Mutations in a nanobody against ClpS

The target was the bacterial ATP-dependent Clp protease adapter protein ClpS: MSKEQTGRESGIGLAERKHLSPPRKYGVFLLNDDYTTMDFVVGVLTEIFLLAEEKAHAIMLLVHHEGKGLCGVYSRDVAQSKQQKVLDRARQEGHPLQCILEEM

The starting nanobody, numbered sequentially rather than by an antibody scheme, was: EVQLVESGGGLVQPGGSLRLSCAASGFNFRFAWMHWVRQAPGKGLEWIGRIDNDGDTKYAPSLKSLVTISRDNSKNTLYLQMNSLRAEDTATYYCVRQIFRLRGGNSFHWGQGTTVTVSS

Predicted structure:
């Protein structure tokens, strides 16, 4: 029986609903690569994620040294919007920069 | 589009002084490391020095007392001050942006150069 066909919510009392998890949050991460420039990454962090330059530079160095860096934590829809803006900007400027979402 | 445009070259007397400018656009100048390099007629490239994003400078030892590199981030402009000029300072002077790749390594973007002639 698929859960879509059973109307799962019809059997749950109010006490059971208060144990539901809060809305999920997603981290938006940048990944390292051989071609993207450091200054482009700092620009993405300041302009799309609205970070101060000092913090943006620190996150860029984490991507460089550790392979990935957290840009921010958002609701699913906002995280997806940020991810798409990063990918669009990167491809527009010829960078292979990857941007992934991870549930937090 | 990245652009580096040098200016301020020309004819100068020995013992004179000259300030070269490099106008930068199309990248985050405030974050960039910038170099000056010169090439005398018929000779190879000679590194003059660099200024990092924090304003810290490093110079070729032979030129350290004769040149000063500075930057004005509000104008996206790099400067080279040269003093006590001699005939051997006759060269084309290039503004060079050091590009840091995210994984590591470097590439360089060169301006077109400005010519300085020191004539006795």
């Amino acid at each position: 029986m698929s859960k879509e066909q059973t109307g799962r919510e019809s059997g749950i009392g109010l006490a059971e609903r208060k144990h539901l998890s809060p809305p999920r949050k997603y981290g938006v991460f940048l990944l390292n690569d051989d071609y993207t420039t450091m200054d482009f990454v700092v620009g993405v962090l300041t302009e799309i994620f609205l970070l101060a330059e000092e913090k943006a530079h620190a996150i860029m160095l984490l991507v460089h040294h550790e392979g990935k860096g957290l840009c921010g934590v958002y609701s699913r829809d906002v995280a997806q919007s940020k991810q798409q803006k990063v990918l669009d900007r990167a491809r527009q400027e010829g960078h292979p920069l990857q941007c992934i979402l991870e549930e937090m | 589009e990245v652009q580096l445009v040098e200016s301020g070259g020309g004819l100068v007397q020995p013992g004179g002084s000259l300030r070269l400018s490099c106008a930068a656009s199309g990248f985050n100048f405030r974050f960039a490391w910038m170099h000056w390099v010169r090439q005398a007629p018929g000779k190879g490239l000679e590194w003059i020095g660099r200024i990092d994003n924090d304003g810290d400078t490093k110079y070729a030892p032979s030129l350290k007392s004769l040149v000063t590199i500075s930057r004005d981030n509000s104008k996206n402009t790099l400067y080279l001050q040269m003093n006590s000029l001699r005939a051997e300072d006759t060269a084309t002077y290039y503004c060079v942006r050091q590009i840091f790749r995210l994984r590591g390594g470097n590439s360089f973007h060169w301006g077109q150069g400005t010519t300085v002639t020191v004539s006795s």

All structures and binding changes described here were computed, and none was checked by experiment.

The first mutant carried F100M in the binder's CDR3. F100 lay against target M38, and their backbones shared a hydrogen bond. Relative to the template, meaning the best design so far, F100M made the nanobody a poorer predicted binder. The mutant could not be placed reliably on the target, so any explanation is tentative, but a flat ring may cover M38 better than a flexible chain does.

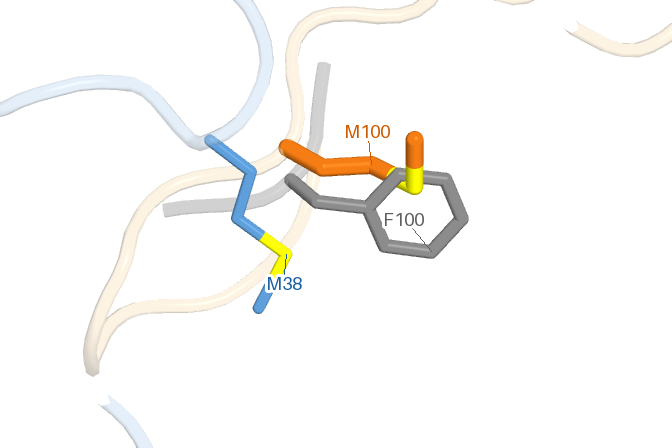
F100M beside target M38, with the old side chain in gray, the new one in orange and the target in blue. These views use one predicted model apiece and draw its polar contacts as dashes; the description keeps to bonds found in a majority of the models.

The next mutant combined L102Y and R103W. Binder L102 nestled among target N32, T36, V41, M60 and V63, with backbone hydrogen bonds to T36 and H64, while R103 lay along target N32, D33 and D34 and formed a salt bridge with D34. The result was a looser predicted binder than the template, with no dependable binding mode. Crowding at 102 or loss of charge at 103 could each have been responsible.

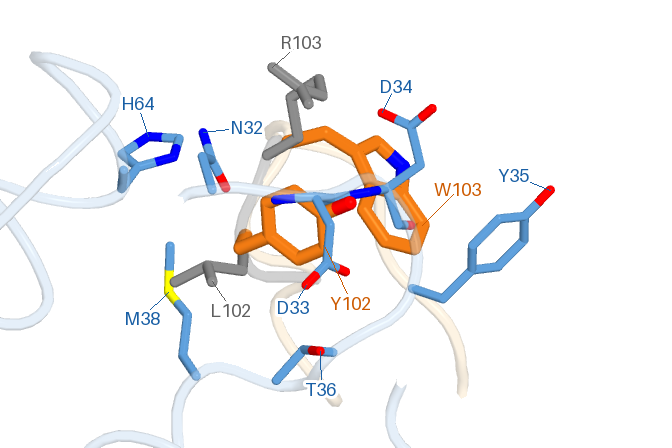
L102Y and R103W laid onto the template's pose, with target N32, D33, D34, Y35, T36, M38 and H64.

S107Y replaced a CDR3 serine that had no lasting contact with ClpS. With tyrosine present, the binder's hold was expected to loosen, and the starting design remained the template. The mutant's placement was uncertain, and the contacts did not explain the loss.

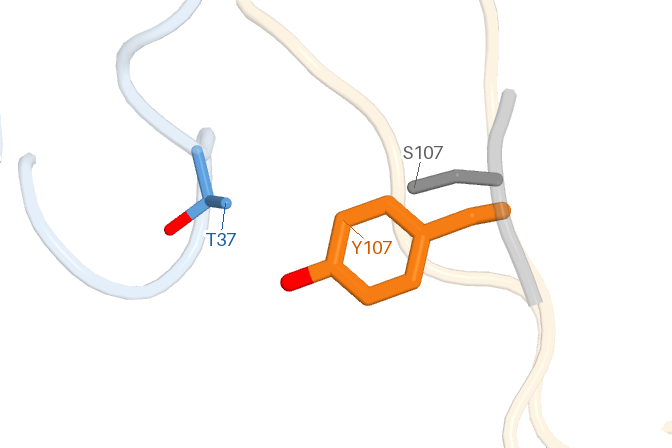
S107Y, shown with target T37.

R97K and R101A were made together. Binder R97 formed a salt bridge with target D39, and R101 rested on target Y35 and hydrogen-bonded to its backbone. This mutant was predicted to be affinity-enhancing and became the template. K97 kept the salt bridge, A101 only grazed target D34, T36, T37 and M38, and in CDR1 the binder's N28 gained a hydrogen bond to target E53. The shorter side chains may have let the nanobody settle differently, though this comparison alone could credit neither mutation.

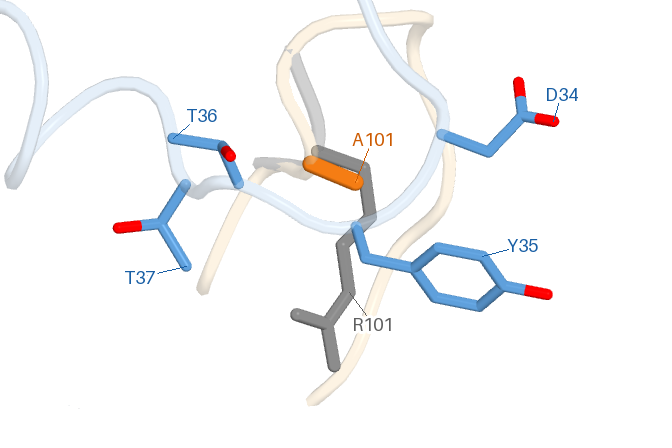
R101A near target D34, Y35, T36 and T37.

R103T changed the arginine that ran along target N32, D33 and D34, bonding to the backbone of D33 and pairing with the charge of D34. In the prediction it came out far behind the template, and no reliable complex emerged. Threonine is short and neutral, so it probably could neither span this acidic loop nor complement its charge.

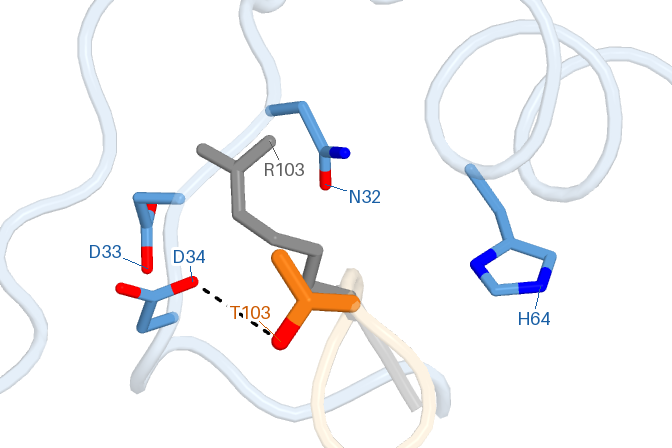
R103T with target N32, D33, D34 and H64.

L102I exchanged the leucine seated among target N32, T36, V41, M60 and V63 for its isomer. Modelled engagement of the target waned sharply, and the binding mode was left unresolved. Isoleucine is just as hydrophobic but branches next to the backbone, which may have spoiled the fit or strained the backbone hydrogen bonds to target T36 and H64.

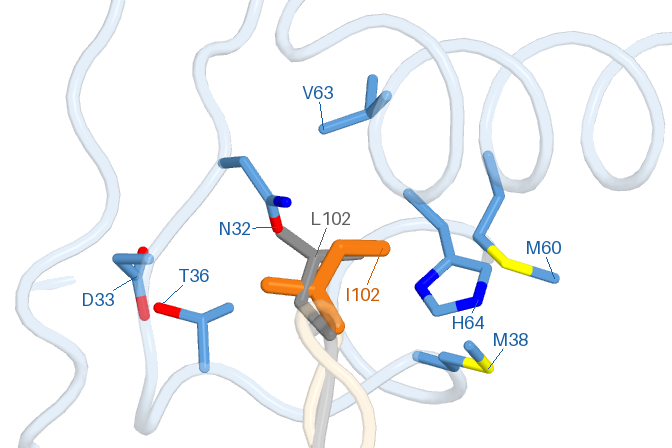
L102I among target N32, D33, T36, M38, M60, V63 and H64.

N106S altered a CDR3 asparagine that made no persistent contact with the target. Compared with the template, it made the nanobody a far better predicted binder, and it was carried forward. S106 had no stable partner on ClpS either, so the contacts did not account for the gain. One possibility is that serine favored the loop shape needed for binding.

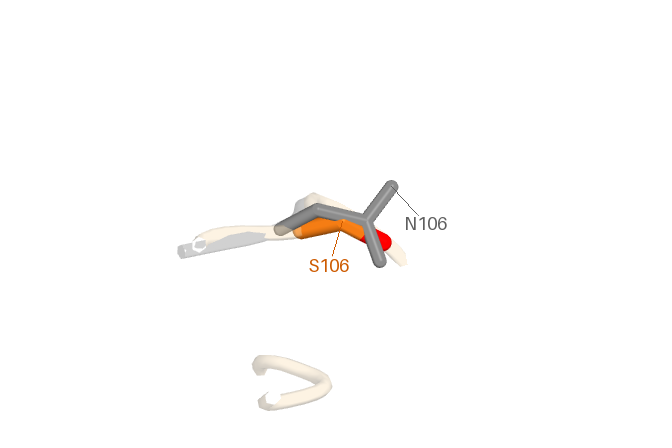
N106S, with no target residue close enough to be drawn.

N28F, in CDR1, replaced the asparagine that hydrogen-bonded to target E53. The resulting nanobody was computed to bind more tightly than the template and took its place. F28 lay against target V42, G43 and E53, and binder R30 gained packing against target E54. Covering this helical surface with a broad nonpolar ring was probably worth more than a hydrogen bond for which water could compete.

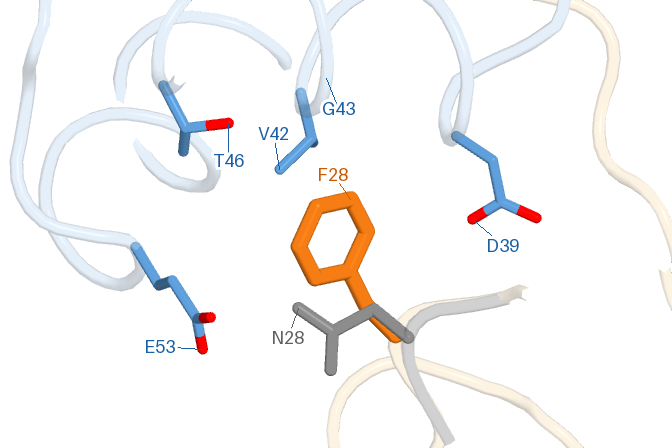
N28F with target D39, V42, G43, T46 and E53.

A101R restored the starting arginine where alanine had been brushing target D34, T36, T37 and M38. With arginine back, the binder's hold was expected to stay about the same, and the template kept A101. R101 only skimmed those residues and target Y35. This side chain seemed to matter little, which hints that R97K drove the earlier joint gain, although the template had changed in between.

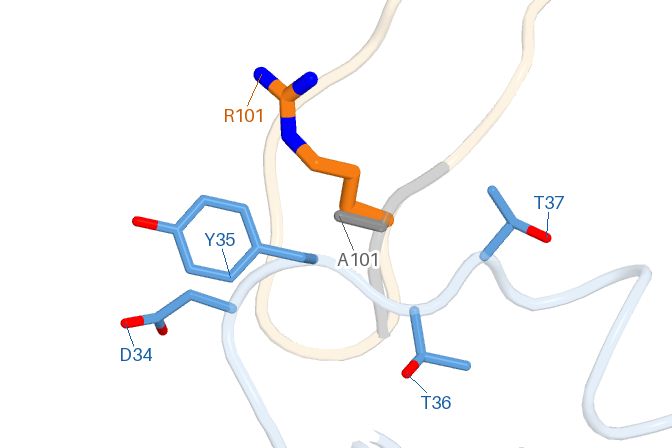
A101R near target D34, Y35, T36 and T37.

G104L added a side chain to a CDR3 glycine that lightly touched target H64. The mutant was predicted to be strongly affinity-lowering. L104 made only glancing contact with target D34, so the contacts offered little explanation. Glycine allows backbone angles that other residues resist, and the loop may have needed that freedom beside L102 and R103.

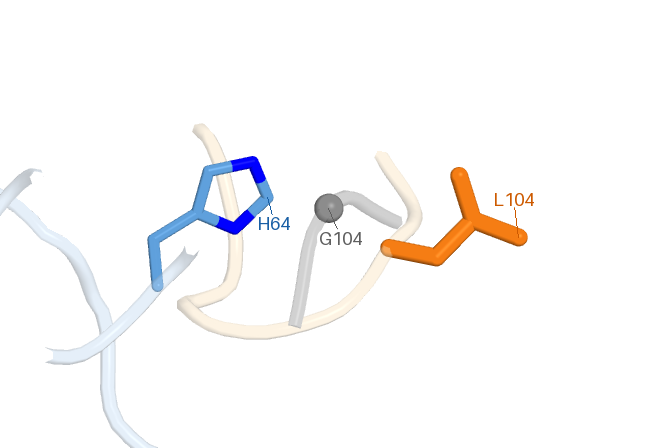
G104L beside target H64.

F100D put an aspartate in place of the ring that rested on target M38. It was computed to fall far behind the template and had no trustworthy placement. Like methionine at this position, it removed the aromatic surface. It also brought a negative charge near target D39, which may be why this loss was large.

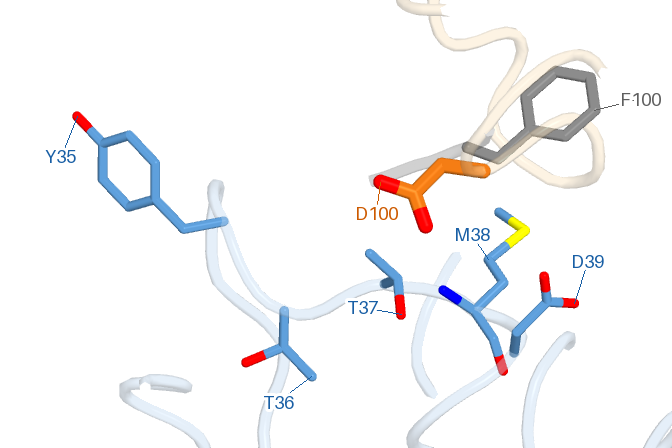
F100D laid onto the template's pose, with target Y35, T36, T37, M38 and D39.

F28R was paired with L102F. Binder F28 covered target V42, G43 and E53, while L102 filled the site lined by target V41, M60 and V63. Predicted engagement of ClpS dropped steeply, and no convincing complex was found. Phenylalanine may have been too bulky at 102, or arginine too polar at 28, but their effects could not be separated.

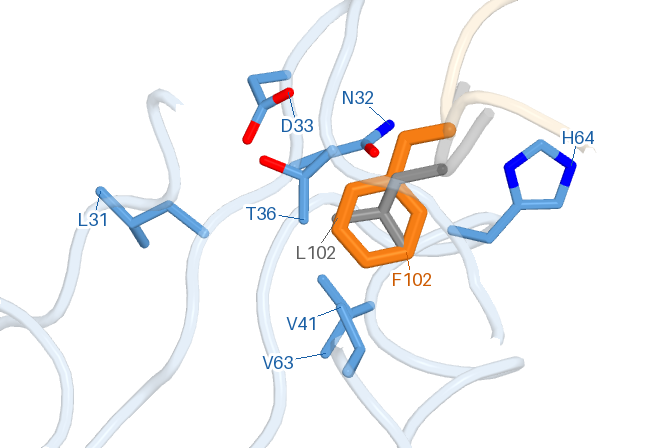
L102F among target L31, N32, D33, T36, V41, V63 and H64.

F28H and F31Y changed both CDR1 phenylalanines at the interface, the first lying on target V42, G43 and E53 and the second on target E53 and H57. Relative to the template, they made the nanobody a far poorer predicted binder. H28 touched and hydrogen-bonded to E53 but left V42 and G43, while Y31 kept the same partners as F31. Binder R30 lost its salt bridge to target E53 and its packing on E54. Together, the more polar rings seem to have unsettled the contacts of the wider loop.

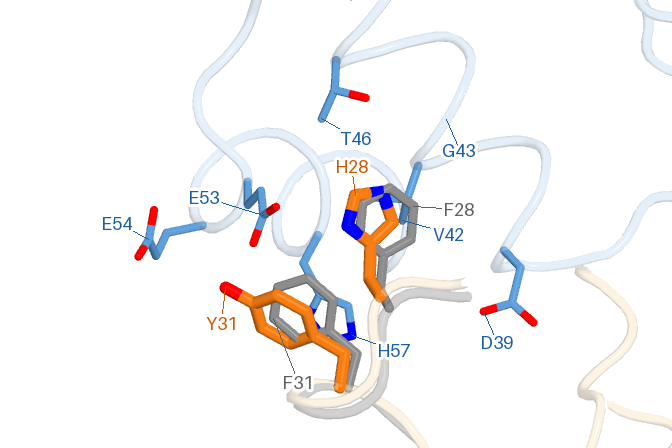
F28H and F31Y with target D39, V42, G43, T46, E53, E54 and H57.

L102M offered an unbranched chain to the site where leucine met target N32, T36, V41, M60 and V63. The result was a looser predicted binder than the template. M102 kept the backbone hydrogen bonds and most of the packing, losing target N32 but adding T37, M38 and H64. Touching more residues need not mean fitting better, and methionine probably paid more than leucine to hold its flexible chain still.

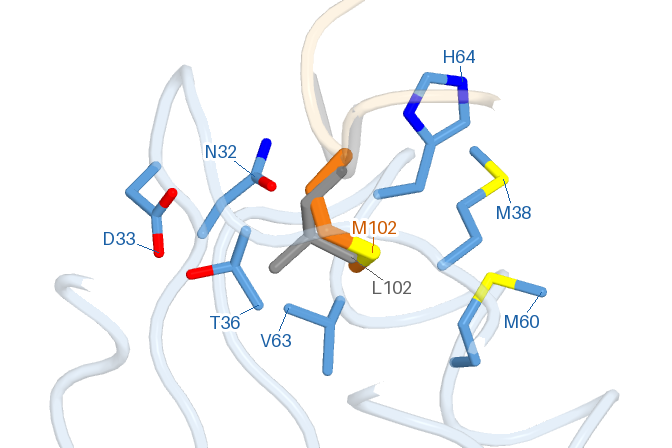
L102M among target N32, D33, T36, M38, M60, V63 and H64.

R30D reversed the charge of a CDR1 arginine that formed salt bridges with target E53 and E54 and also leaned on E54. With aspartate there, the binder's hold was expected to loosen greatly. D30 kept no stable contact, and binder F28 slipped off target G43. The two glutamates most likely repelled the new carboxylate and shifted the loop.

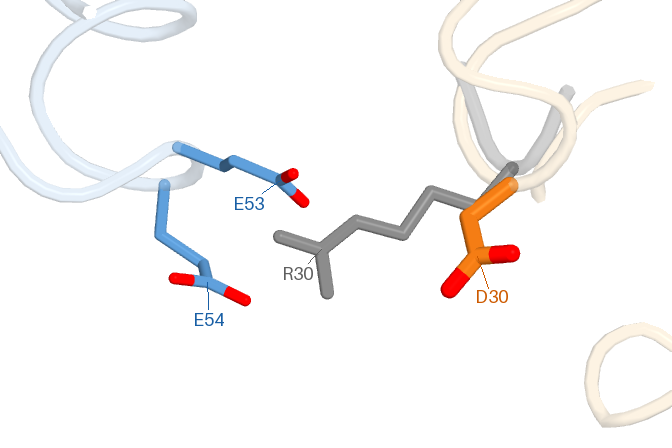
R30D beside target E53 and E54.

F31H placed a smaller, more polar ring where phenylalanine lay against target E53 and H57. The mutant was predicted to be affinity-lowering. H31 retained both partners, but binder F28 lost its contact with target G43. The ring at 31 may therefore help position the rest of CDR1.

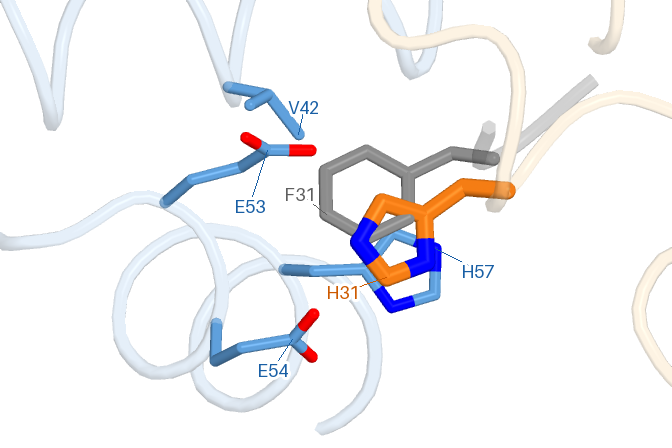
F31H with target V42, E53, E54 and H57.

F31M replaced the same ring, on target E53 and H57, with a flexible nonpolar chain. In the prediction it finished far behind the template. M31 packed against target E54 and H57, binder F28 left target G43, and binder R30 lost its salt bridge to E53 and its packing on E54. Since histidine cost less, ring shape appeared to matter more here than hydrophobicity alone.

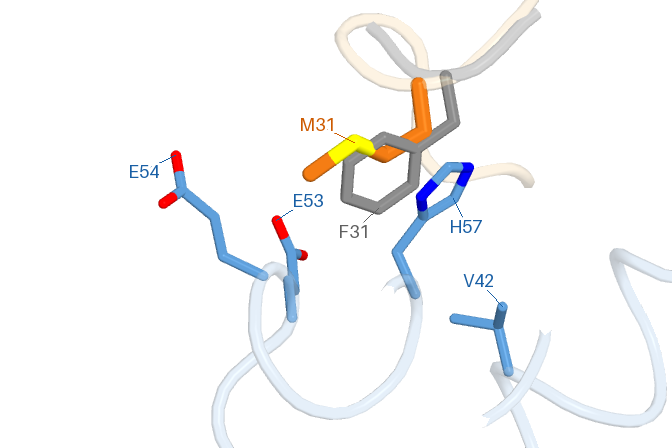
F31M with target V42, E53, E54 and H57.

The best design overall carried R97K, R101A, N106S and N28F. It had a confidently modelled interface and was predicted to bind far better than the starting nanobody. Its sequence was: EVQLVESGGGLVQPGGSLRLSCAASGFFFRFAWMHWVRQAPGKGLEWIGRIDNDGDTKYAPSLKSLVTISRDNSKNTLYLQMNSLRAEDTATYYCVKQIFALRGGSSFHWGQGTTVTVSS

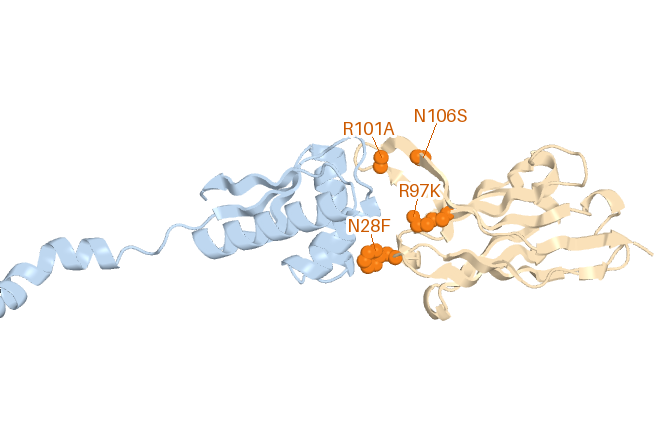
The final complex, with ClpS in pale blue, the nanobody in pale orange and the side chains that differ from the start as orange spheres.

Against ClpS, the predictions favored a CDR3 that hydrogen-bonds backbone to backbone with target D33, T36 and M38. That loop did best with leucine at 102 against target V41, M60 and V63, phenylalanine at 100 on M38, and arginine at 103 paired with D34. Binder K97 met the charge of target D39, and I99, which was never varied, rested on target T37. Glycine at 104 and serine at 106 and 107 were preferred despite making little or no contact, while 101 accepted alanine or arginine.

In CDR1, the predictions favored phenylalanines at 28 and 31, covering target V42, G43, E53 and H57, with an arginine at 30 facing target E53 and E54. They argued against acidic residues at binder positions 30 and 100, bulky ones at 104 and 107, giving up the rings at 31 and 100 or the long positive side chain at 103, and even conservative replacements of L102.